# Replacements in a minibinder against 5-carboxymethyl-2-hydroxymuconate isomerase

The target was 5-carboxymethyl-2-hydroxymuconate isomerase from Actinomycetes.

Target sequence: MPQITVEYSAELNEAFDRRAFALALHQTLSPLVSSDVAAFKTRFRQIEESVIGDGSPAAMIHVRVGLLSGRPVALKQEVGRVSIGLVREHLKPVEGLPTQLTLEVHDLDREQYQKIVV

Starting binder sequence: SEEKEEKIRLAKEIIKVLDELIEKVEKIKDKEEVKRLFREWKDKYKDDILFILKNKKNREAMNVDPDKQSKFPTILFLGVIRFILYMKLAELQ

In silico complex, binder last:
């Protein structure tokens, strides 16, 4: 059930190992959120154009982690800490390009969530 | 109960070991040495952790093989196990 969306600057295309990040994320979060690895879905969206702060050259990665509701706040905070750490571990530094890593955890409405496997 | 008190004692002990292991591994640059220490820790404590934890996904975490991923996140994974044990310890107390 975890639904994860990653937006990243095009300049990071070579520096950000997205597949390795997603596999590590699924493996590491599975015990923390008590979800099968098979239930994790991570998608990547390359940002075509962005303006950050005062417009100086910069890059970004922003992660949204959607979890079915009902989990303790402390667990969601740990999800955030671990997930942002994994982003950092899978990003090679790009000289001259400051990069901001941000993440948020939000609830998916448990009573309205639907899943079918075909 | 006697089982509950043993789980509390073991959880506290393993959390201390994890704190020390995480601190040690943070100082090591050789990734193969980090993997060796992880496997050594896991072999030593796997059965104790399985005694403490009942949740299926928590228990399956003890079957992870760091060699099956090119970039296994050892420090962060150890931190996750520490957190799970800490939450279990809070539940038991």
């Amino acid at each position: 059930m975890p639904q994860i969306t990653v937006e990243y600057s095009a300049e990071l295309n070579e520096a950000f190992d997205r597949r390795a990040f997603a596999l590590a994320l699924h493996q590491t979060l599975s015990p923390l959120v008590s979800s099968d690895v098979a239930a994790f879905k991570t998608r990547f969206r390359q940002i075509e154009e962005s303006v950050i702060g005062d417009g100086s050259p910069a890059a970004m990665i922003h992660v949204r982690v959607g979890l079915l509701s009902g989990r303790p706040v402390a667990l969601k905070q740990e999800v955030g800490r671990v997930s942002i750490g994994l982003v950092r571990e899978h990003l090679k530094p790009v000289e001259g390009l400051p990069t901001q890593l941000t993440l948020e955890v939000h609830d998916l409405d448990r009573e309205q969530y639907q899943k079918i496997v075909v | 109960s006697e089982e509950k008190e043993e789980k509390i004692r073991l959880a506290k002990e393993i959390i201390k070991v994890l704190d020390e292991l995480i601190e040690k591994v943070e100082k090591i640059k050789d990734k193969e040495e980090v993997k060796r220490l992880f496997r050594e820790w896991k072999d030593k404590y796997k059965d104790d952790i399985l005694f403490i934890l009942k949740n299926k996904k928590n228990r399956e975490a003890m079957n992870v093989d760091p060699d099956k991923q090119s970039k296994f996140p050892t420090i962060l994974f150890l931190g996750v196990i520490r957190f799970i044990l800490y939450m279990k310890l809070a539940e038991l107390q």

All structures and binding outcomes described here were computed, and none was measured.

## Around the target's Ser34–Asp36 loop and neighbouring helices

The first mutant carried Asn55→His, at a binder loop residue that had hydrogen-bonded to target Ser34. It was predicted to bind more loosely than the starting design, which remained the incumbent. His55 only grazed Ser34, suggesting that the ring could not reproduce the amide's hydrogen-bonding geometry.

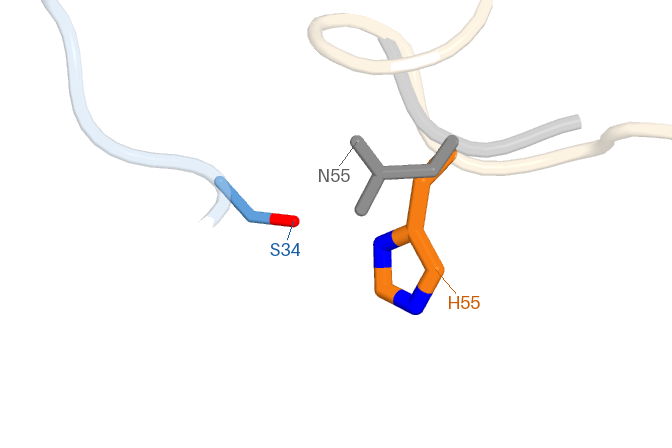
Asn55→His beside target Ser34, with the old side chain gray, the new one orange and target residues blue. In every panel, a dashed line is a polar contact in that particular model; some don't hold up in repeat predictions, and the text doesn't count them.

Lys57→Thr in binder helix 3 came with Phe83→His in helix 4. Lys57 had lain along target Ser34, Ser35 and Asp36, forming a salt bridge with the last, while Phe83 had nestled against target Leu32, Ala74, Leu75 and Glu78. Due to this pair, the modelled interaction was severely undermined. No reliable pose emerged, and the loss of either the charge or the hydrophobic ring could have been responsible.

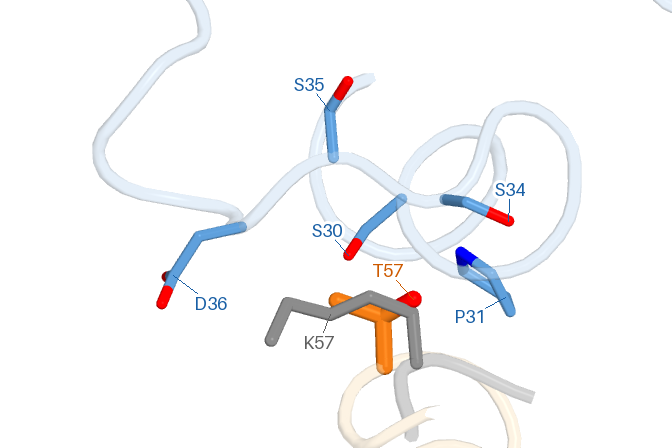
Lys57→Thr with target Ser34, Ser35 and Asp36.

Phe77→Arg and Gly79→Asp both altered helix 4, where Phe77 had rested on target Thr28 and Gly79 had brushed target Glu78 and Arg81. This mutant's computed affinity decreased sharply. The binder could not be placed with confidence; two new charges may have been poorly tolerated along a largely nonpolar stretch of helix.

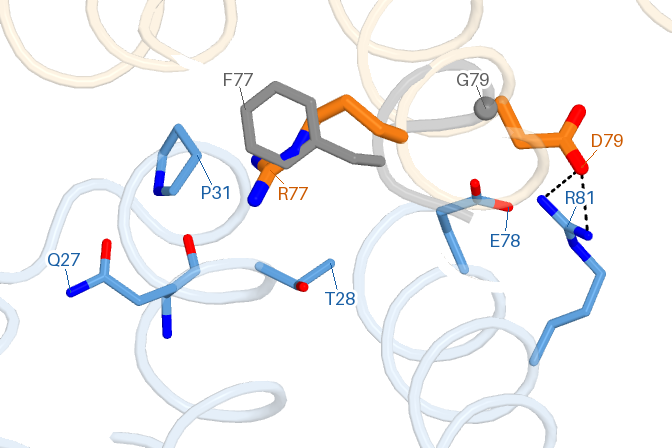
Phe77→Arg and Gly79→Asp with target Thr28, Glu78 and Arg81.

Asn58→Asp was paired with Val64→Leu. Binder Asn58 had hydrogen-bonded to the backbone of target Pro31, and Val64, in a binder loop, had touched target Gln27. What the pair produced was far weaker predicted binding, with no dependable pose. Aspartate cannot ordinarily donate a hydrogen bond to a backbone carbonyl, a plausible cause, although the larger leucine was not ruled out.

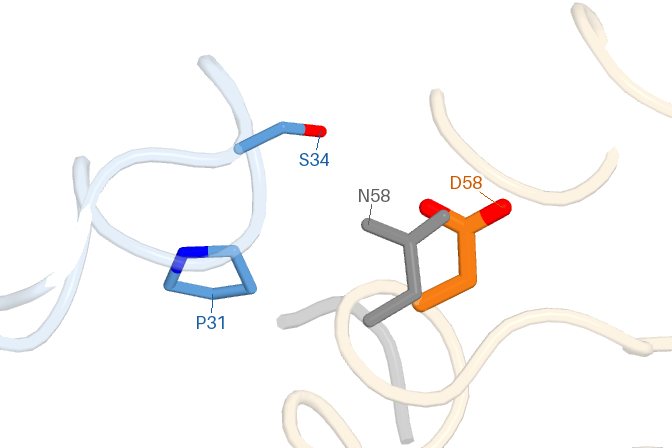
Asn58→Asp with target Pro31 and Ser34.

Lys57→Asn put a short, neutral amide in place of the lysine that had run along the target loop to pair with Asp36. There was reason to expect stronger binding, and this mutant became the incumbent. Asn57 stayed against target Ser34 and Ser35 and hydrogen-bonded to both the Ser35 backbone and Asp36. The pose shifted: binder Lys56 took over the salt bridge, and binder Phe72 met target Gly85 and Glu89. Binder Pro73, Leu76 and Phe77 lost their packing against target Leu86, Gly85 and Thr28, respectively. The benefit probably came from adding hydrogen bonds to the polar loop while still matching its charge.

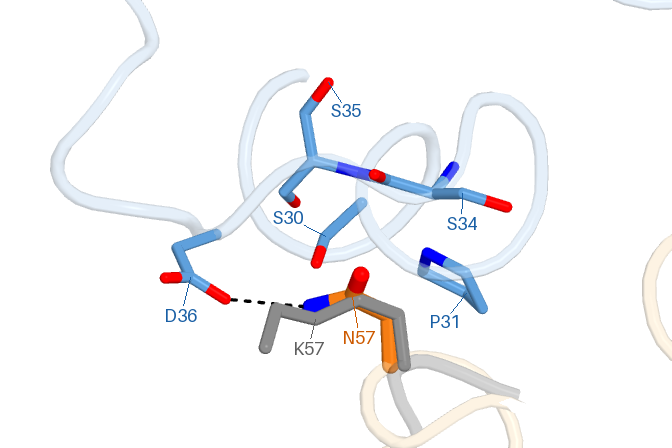
Lys57→Asn with target Ser34, Ser35 and Asp36.

## Target Pro31 and Glu89

Ala61→Ser added a hydroxyl to the helix 3 methyl group that had sat against target Pro31. Recognition of the target was predicted to deteriorate greatly. Ser61 still touched Pro31, and binder Val64 and Val80 gained packing, but the Lys56 salt bridge disappeared. A polar group was probably a poor partner for the nonpolar proline ring.

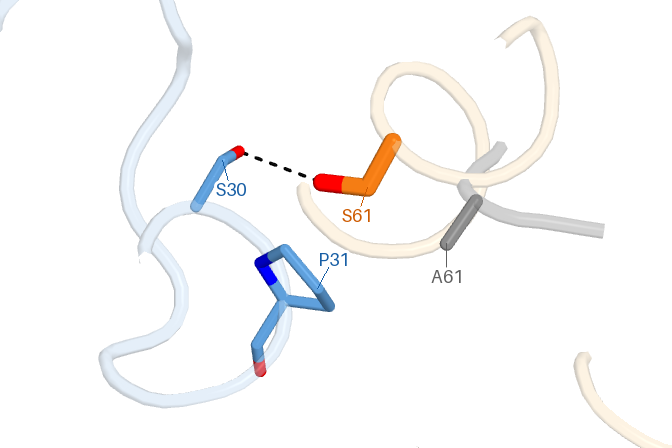
Ala61→Ser with target Ser30 and Pro31.

Phe72→Thr removed a helix 4 ring that had leaned on target Gly85 and Glu89. In the prediction, this sequence bound about as tightly as the incumbent, which was kept. Thr72 packed against Glu89 and hydrogen-bonded to it, while binder Pro73, Leu76 and Val80 picked up contacts. These gains may have offset the missing ring.

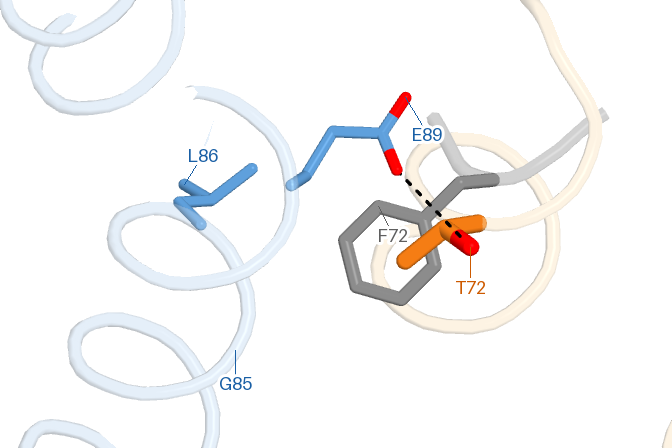
Phe72→Thr with target Gly85, Leu86 and Glu89.

Ile84→Phe enlarged a helix 4 residue that had fitted against target Pro31 and Leu32. Due to this replacement, the computed interaction was badly undermined. No trustworthy pose remained. Both side chains are hydrophobic, so the ring's size and rigid shape were the likelier problem.

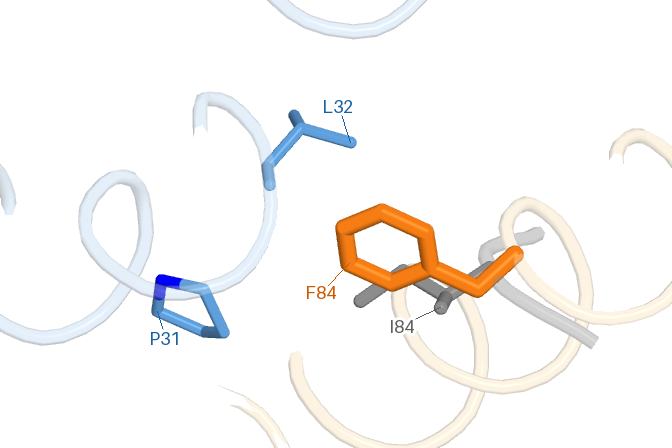
Ile84→Phe with target Pro31 and Leu32.

Ala61→Trp placed a bulky indole where the methyl had met target Pro31. The mutant's predicted affinity decreased steeply. Trp61 kept that contact and binder Val80 gained packing, but Lys56 lost its salt bridge and Asn57 lost both its packing against target Ser34 and its bond to the Ser35 backbone. The added bulk seemed to pry helix 3 away from the loop.

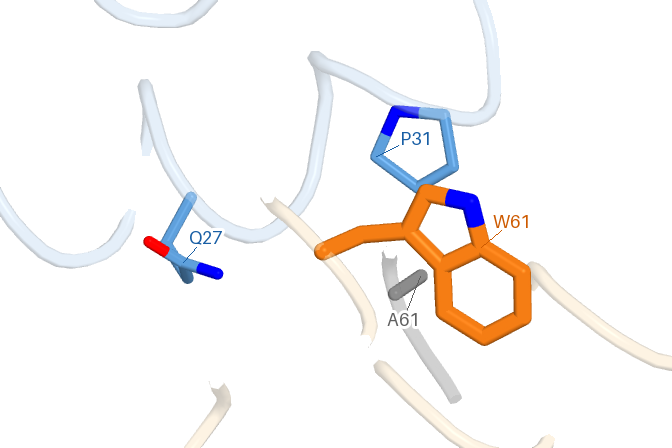
Ala61→Trp with target Gln27 and Pro31.

## The target's polar loop and the patch around Leu32

Asn57→Ser shortened the binder residue that had touched target Ser34 and hydrogen-bonded to Ser35 and Asp36. What it produced was much weaker modelled binding. Serine kept the Ser34 contact and the Ser35 backbone bond, but neither packed against Ser35 nor bonded to Asp36. It was apparently too short to span the loop.

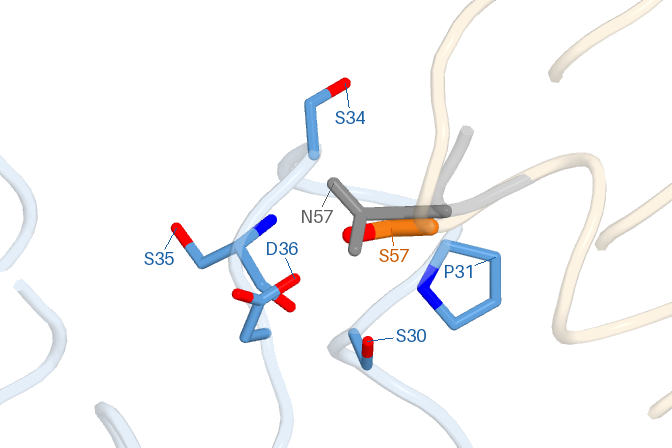
Asn57→Ser with target Ser34, Ser35 and Asp36.

Asn55→Gly removed a binder side chain that now only skimmed target Ser34. There was reason to expect far weaker binding. Gly55 made no lasting contact, and binder Asn57 gained a hydrogen bond to target Ser30 while losing its packing against Ser35. Glycine's flexibility may have unsettled the start of helix 3, which would give Asn55 a structural role.

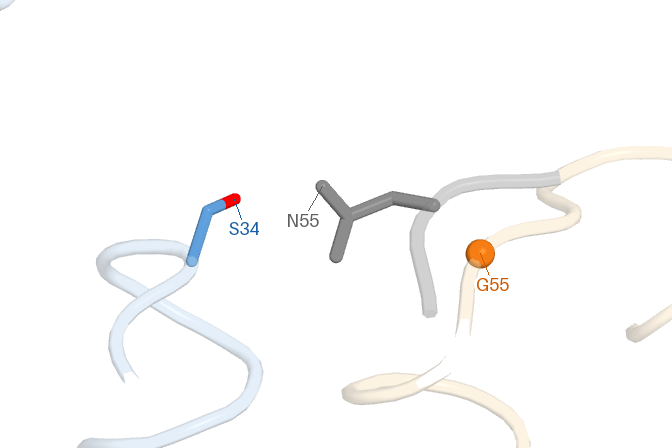
Asn55→Gly with target Ser34.

Val80→Phe enlarged a helix 4 residue in light contact with target Thr28, Pro31, Leu32 and Val82. With this replacement, recognition was predicted to deteriorate severely. No convincing pose was found, suggesting that the space around the valine was too small for a phenyl ring.

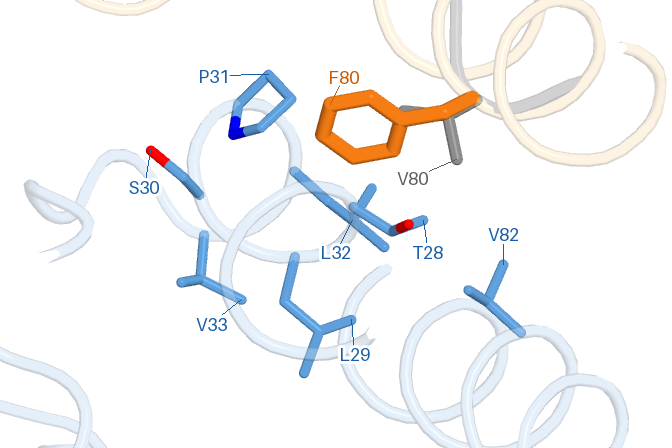
Val80→Phe laid onto the incumbent's pose, with target Thr28, Pro31, Leu32 and Val82.

Lys56→Gly took away the binder's salt-bridge partner for target Asp36. This sequence was computed to bind much more loosely. Gly56 had no persistent contact, and new packing by binder Val80 and Met87 did not compensate. The lost charge pair was a likely cause, perhaps compounded by glycine's poor helix propensity.

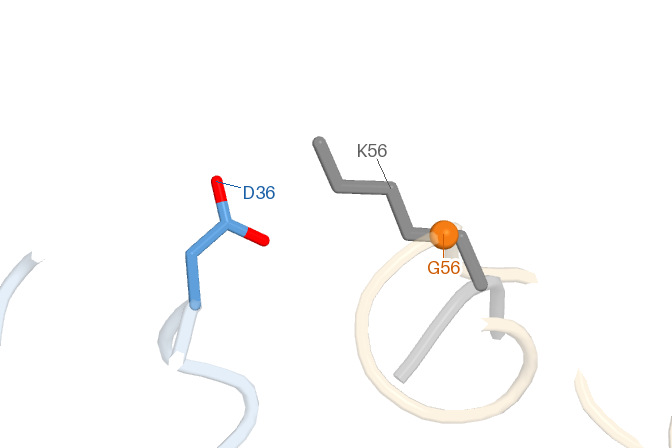
Lys56→Gly with target Asp36.

Phe72→Ala and Phe83→Tyr changed two binder rings, the former against target Gly85 and Glu89, the latter against target Leu32, Ala74, Leu75 and Glu78. Due to the pair, the predicted interaction was heavily undermined. Ala72 retained only Glu89, Tyr83 retained only Leu32 and Glu78, and binder Met87 left target Pro72. The earlier tolerance of Thr72 cast suspicion on the tyrosine hydroxyl, but neither replacement was tested alone.

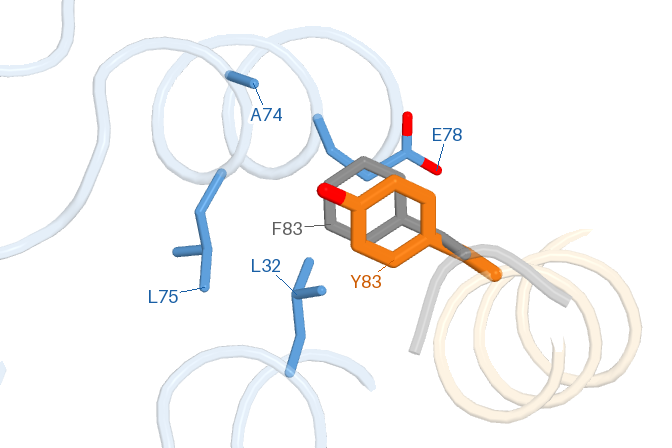
Phe83→Tyr with target Leu32, Ala74, Leu75 and Glu78.

Asn57→Tyr came with Val80→Ile, exchanging the amide bonded to target Ser35 and Asp36 and the valine lying loosely near target Leu32. The mutant's modelled affinity decreased. Tyr57 lay along the loop and bonded to Asp36 but not to the Ser35 backbone, while Ile80 packed against target Thr28, Leu32 and Val82. The missing backbone bond may have outweighed the closer packing, though the effects could not be separated.

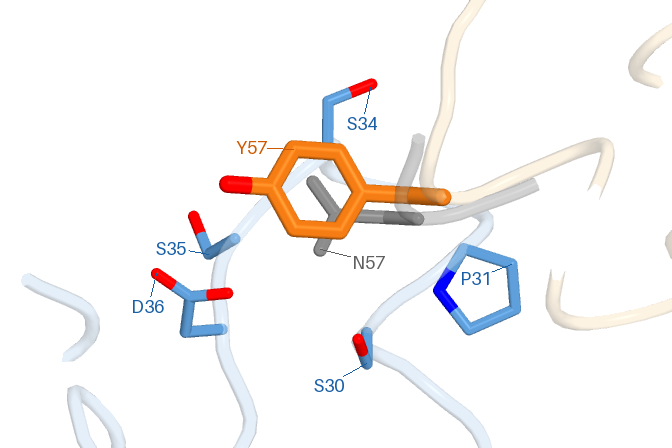
Asn57→Tyr with target Ser34, Ser35 and Asp36.

## Binder helix 4 against the target helices

Lys27→Arg, in binder helix 1, accompanied Leu76→Ile. Lys27 had made no stable target contact, whereas Leu76 had rested on target Val82 and Leu86. What the pair produced was tighter predicted binding, and both joined Asn57 in the incumbent. Arg27 still lacked a stable contact, Ile76 only brushed target Thr28 and Val82, and binder Phe83 lost target Ala74. The contacts did not explain the gain, and neither replacement could be credited alone.

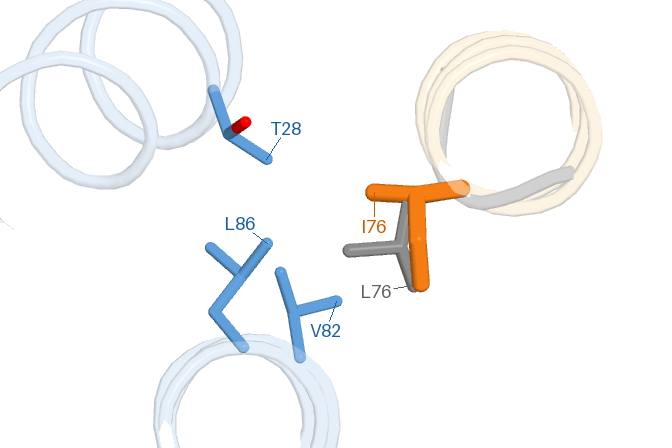
Leu76→Ile with target Thr28, Val82 and Leu86.

Pro73→Arg replaced a proline early in helix 4 that no longer touched the target consistently. There was reason to expect stronger binding, and the mutant became the incumbent. Arg73 packed against target Ala24 and hydrogen-bonded to target Thr28. Its long chain and polar tip probably reached a surface that proline could not in this pose.

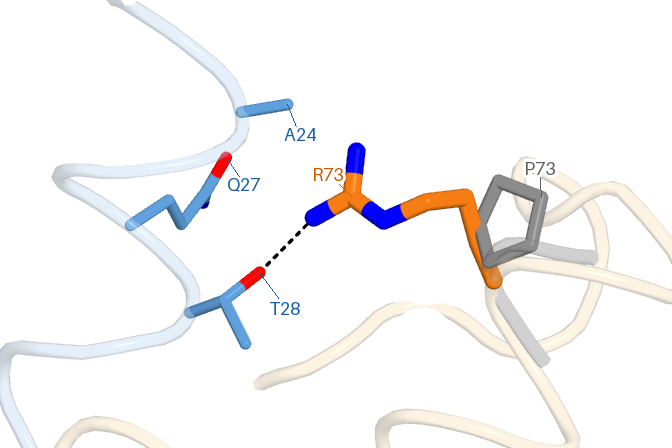
Pro73→Arg with target Ala24, Gln27 and Thr28.

Phe83→His was then made alone, on a ring that again touched target Leu32, Ala74, Leu75 and Glu78. Recognition was predicted to deteriorate sharply. Like tyrosine, histidine kept only Leu32 and Glu78, and binder Met87 traded target Pro72 for Leu75. The patch formed by Ala74 and Leu75 appeared to need a wholly nonpolar ring.

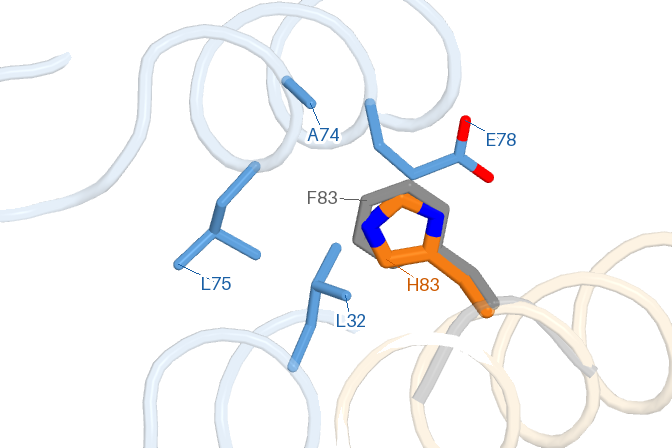
Phe83→His with target Leu32, Ala74, Leu75 and Glu78.

## The whole interface

The best design carried Lys27→Arg, Lys57→Asn, Pro73→Arg and Leu76→Ile. It was predicted to bind far better than the start, with a confidently modelled interface.

Final binder sequence: SEEKEEKIRLAKEIIKVLDELIEKVERIKDKEEVKRLFREWKDKYKDDILFILKNKNNREAMNVDPDKQSKFRTIIFLGVIRFILYMKLAELQ

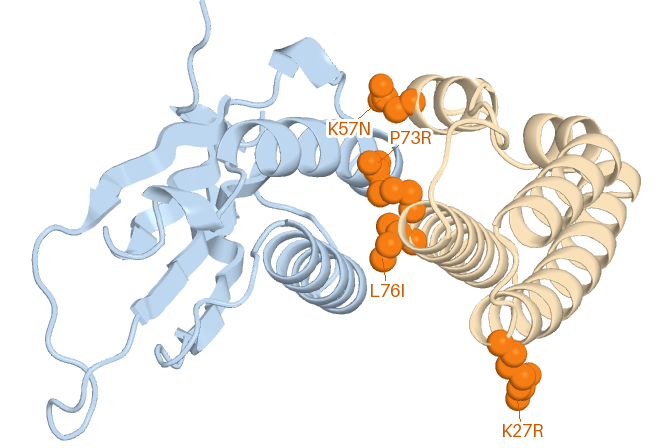
The final complex, with the target pale blue, the binder pale orange and side chains that differ from the start as orange spheres.

At the target's Ser34–Asp36 loop, the predictions favored a positive side chain at binder position 56 and an asparagine at 57 that bonded to both the Ser35 backbone and Asp36. Asn55 was best retained beside them.

Against target Pro31, Leu32 and Leu75, they favored closely sized nonpolar binder residues: Ala61, Val80, Phe83 and Ile84. A long hydrogen-bond donor at binder position 73 suited target Ala24 and Thr28, while position 72 accepted phenylalanine or threonine. Arg27 and Ile76 were supported only as a pair.

The predictions disfavored aromatic bulk at binder positions 61, 80 and 84, added polarity at 61 and 83, glycine at 55 or 56, and shortening 57 to serine. New charges at 58, 77 and 79 also looked risky, although that evidence came only from double mutants.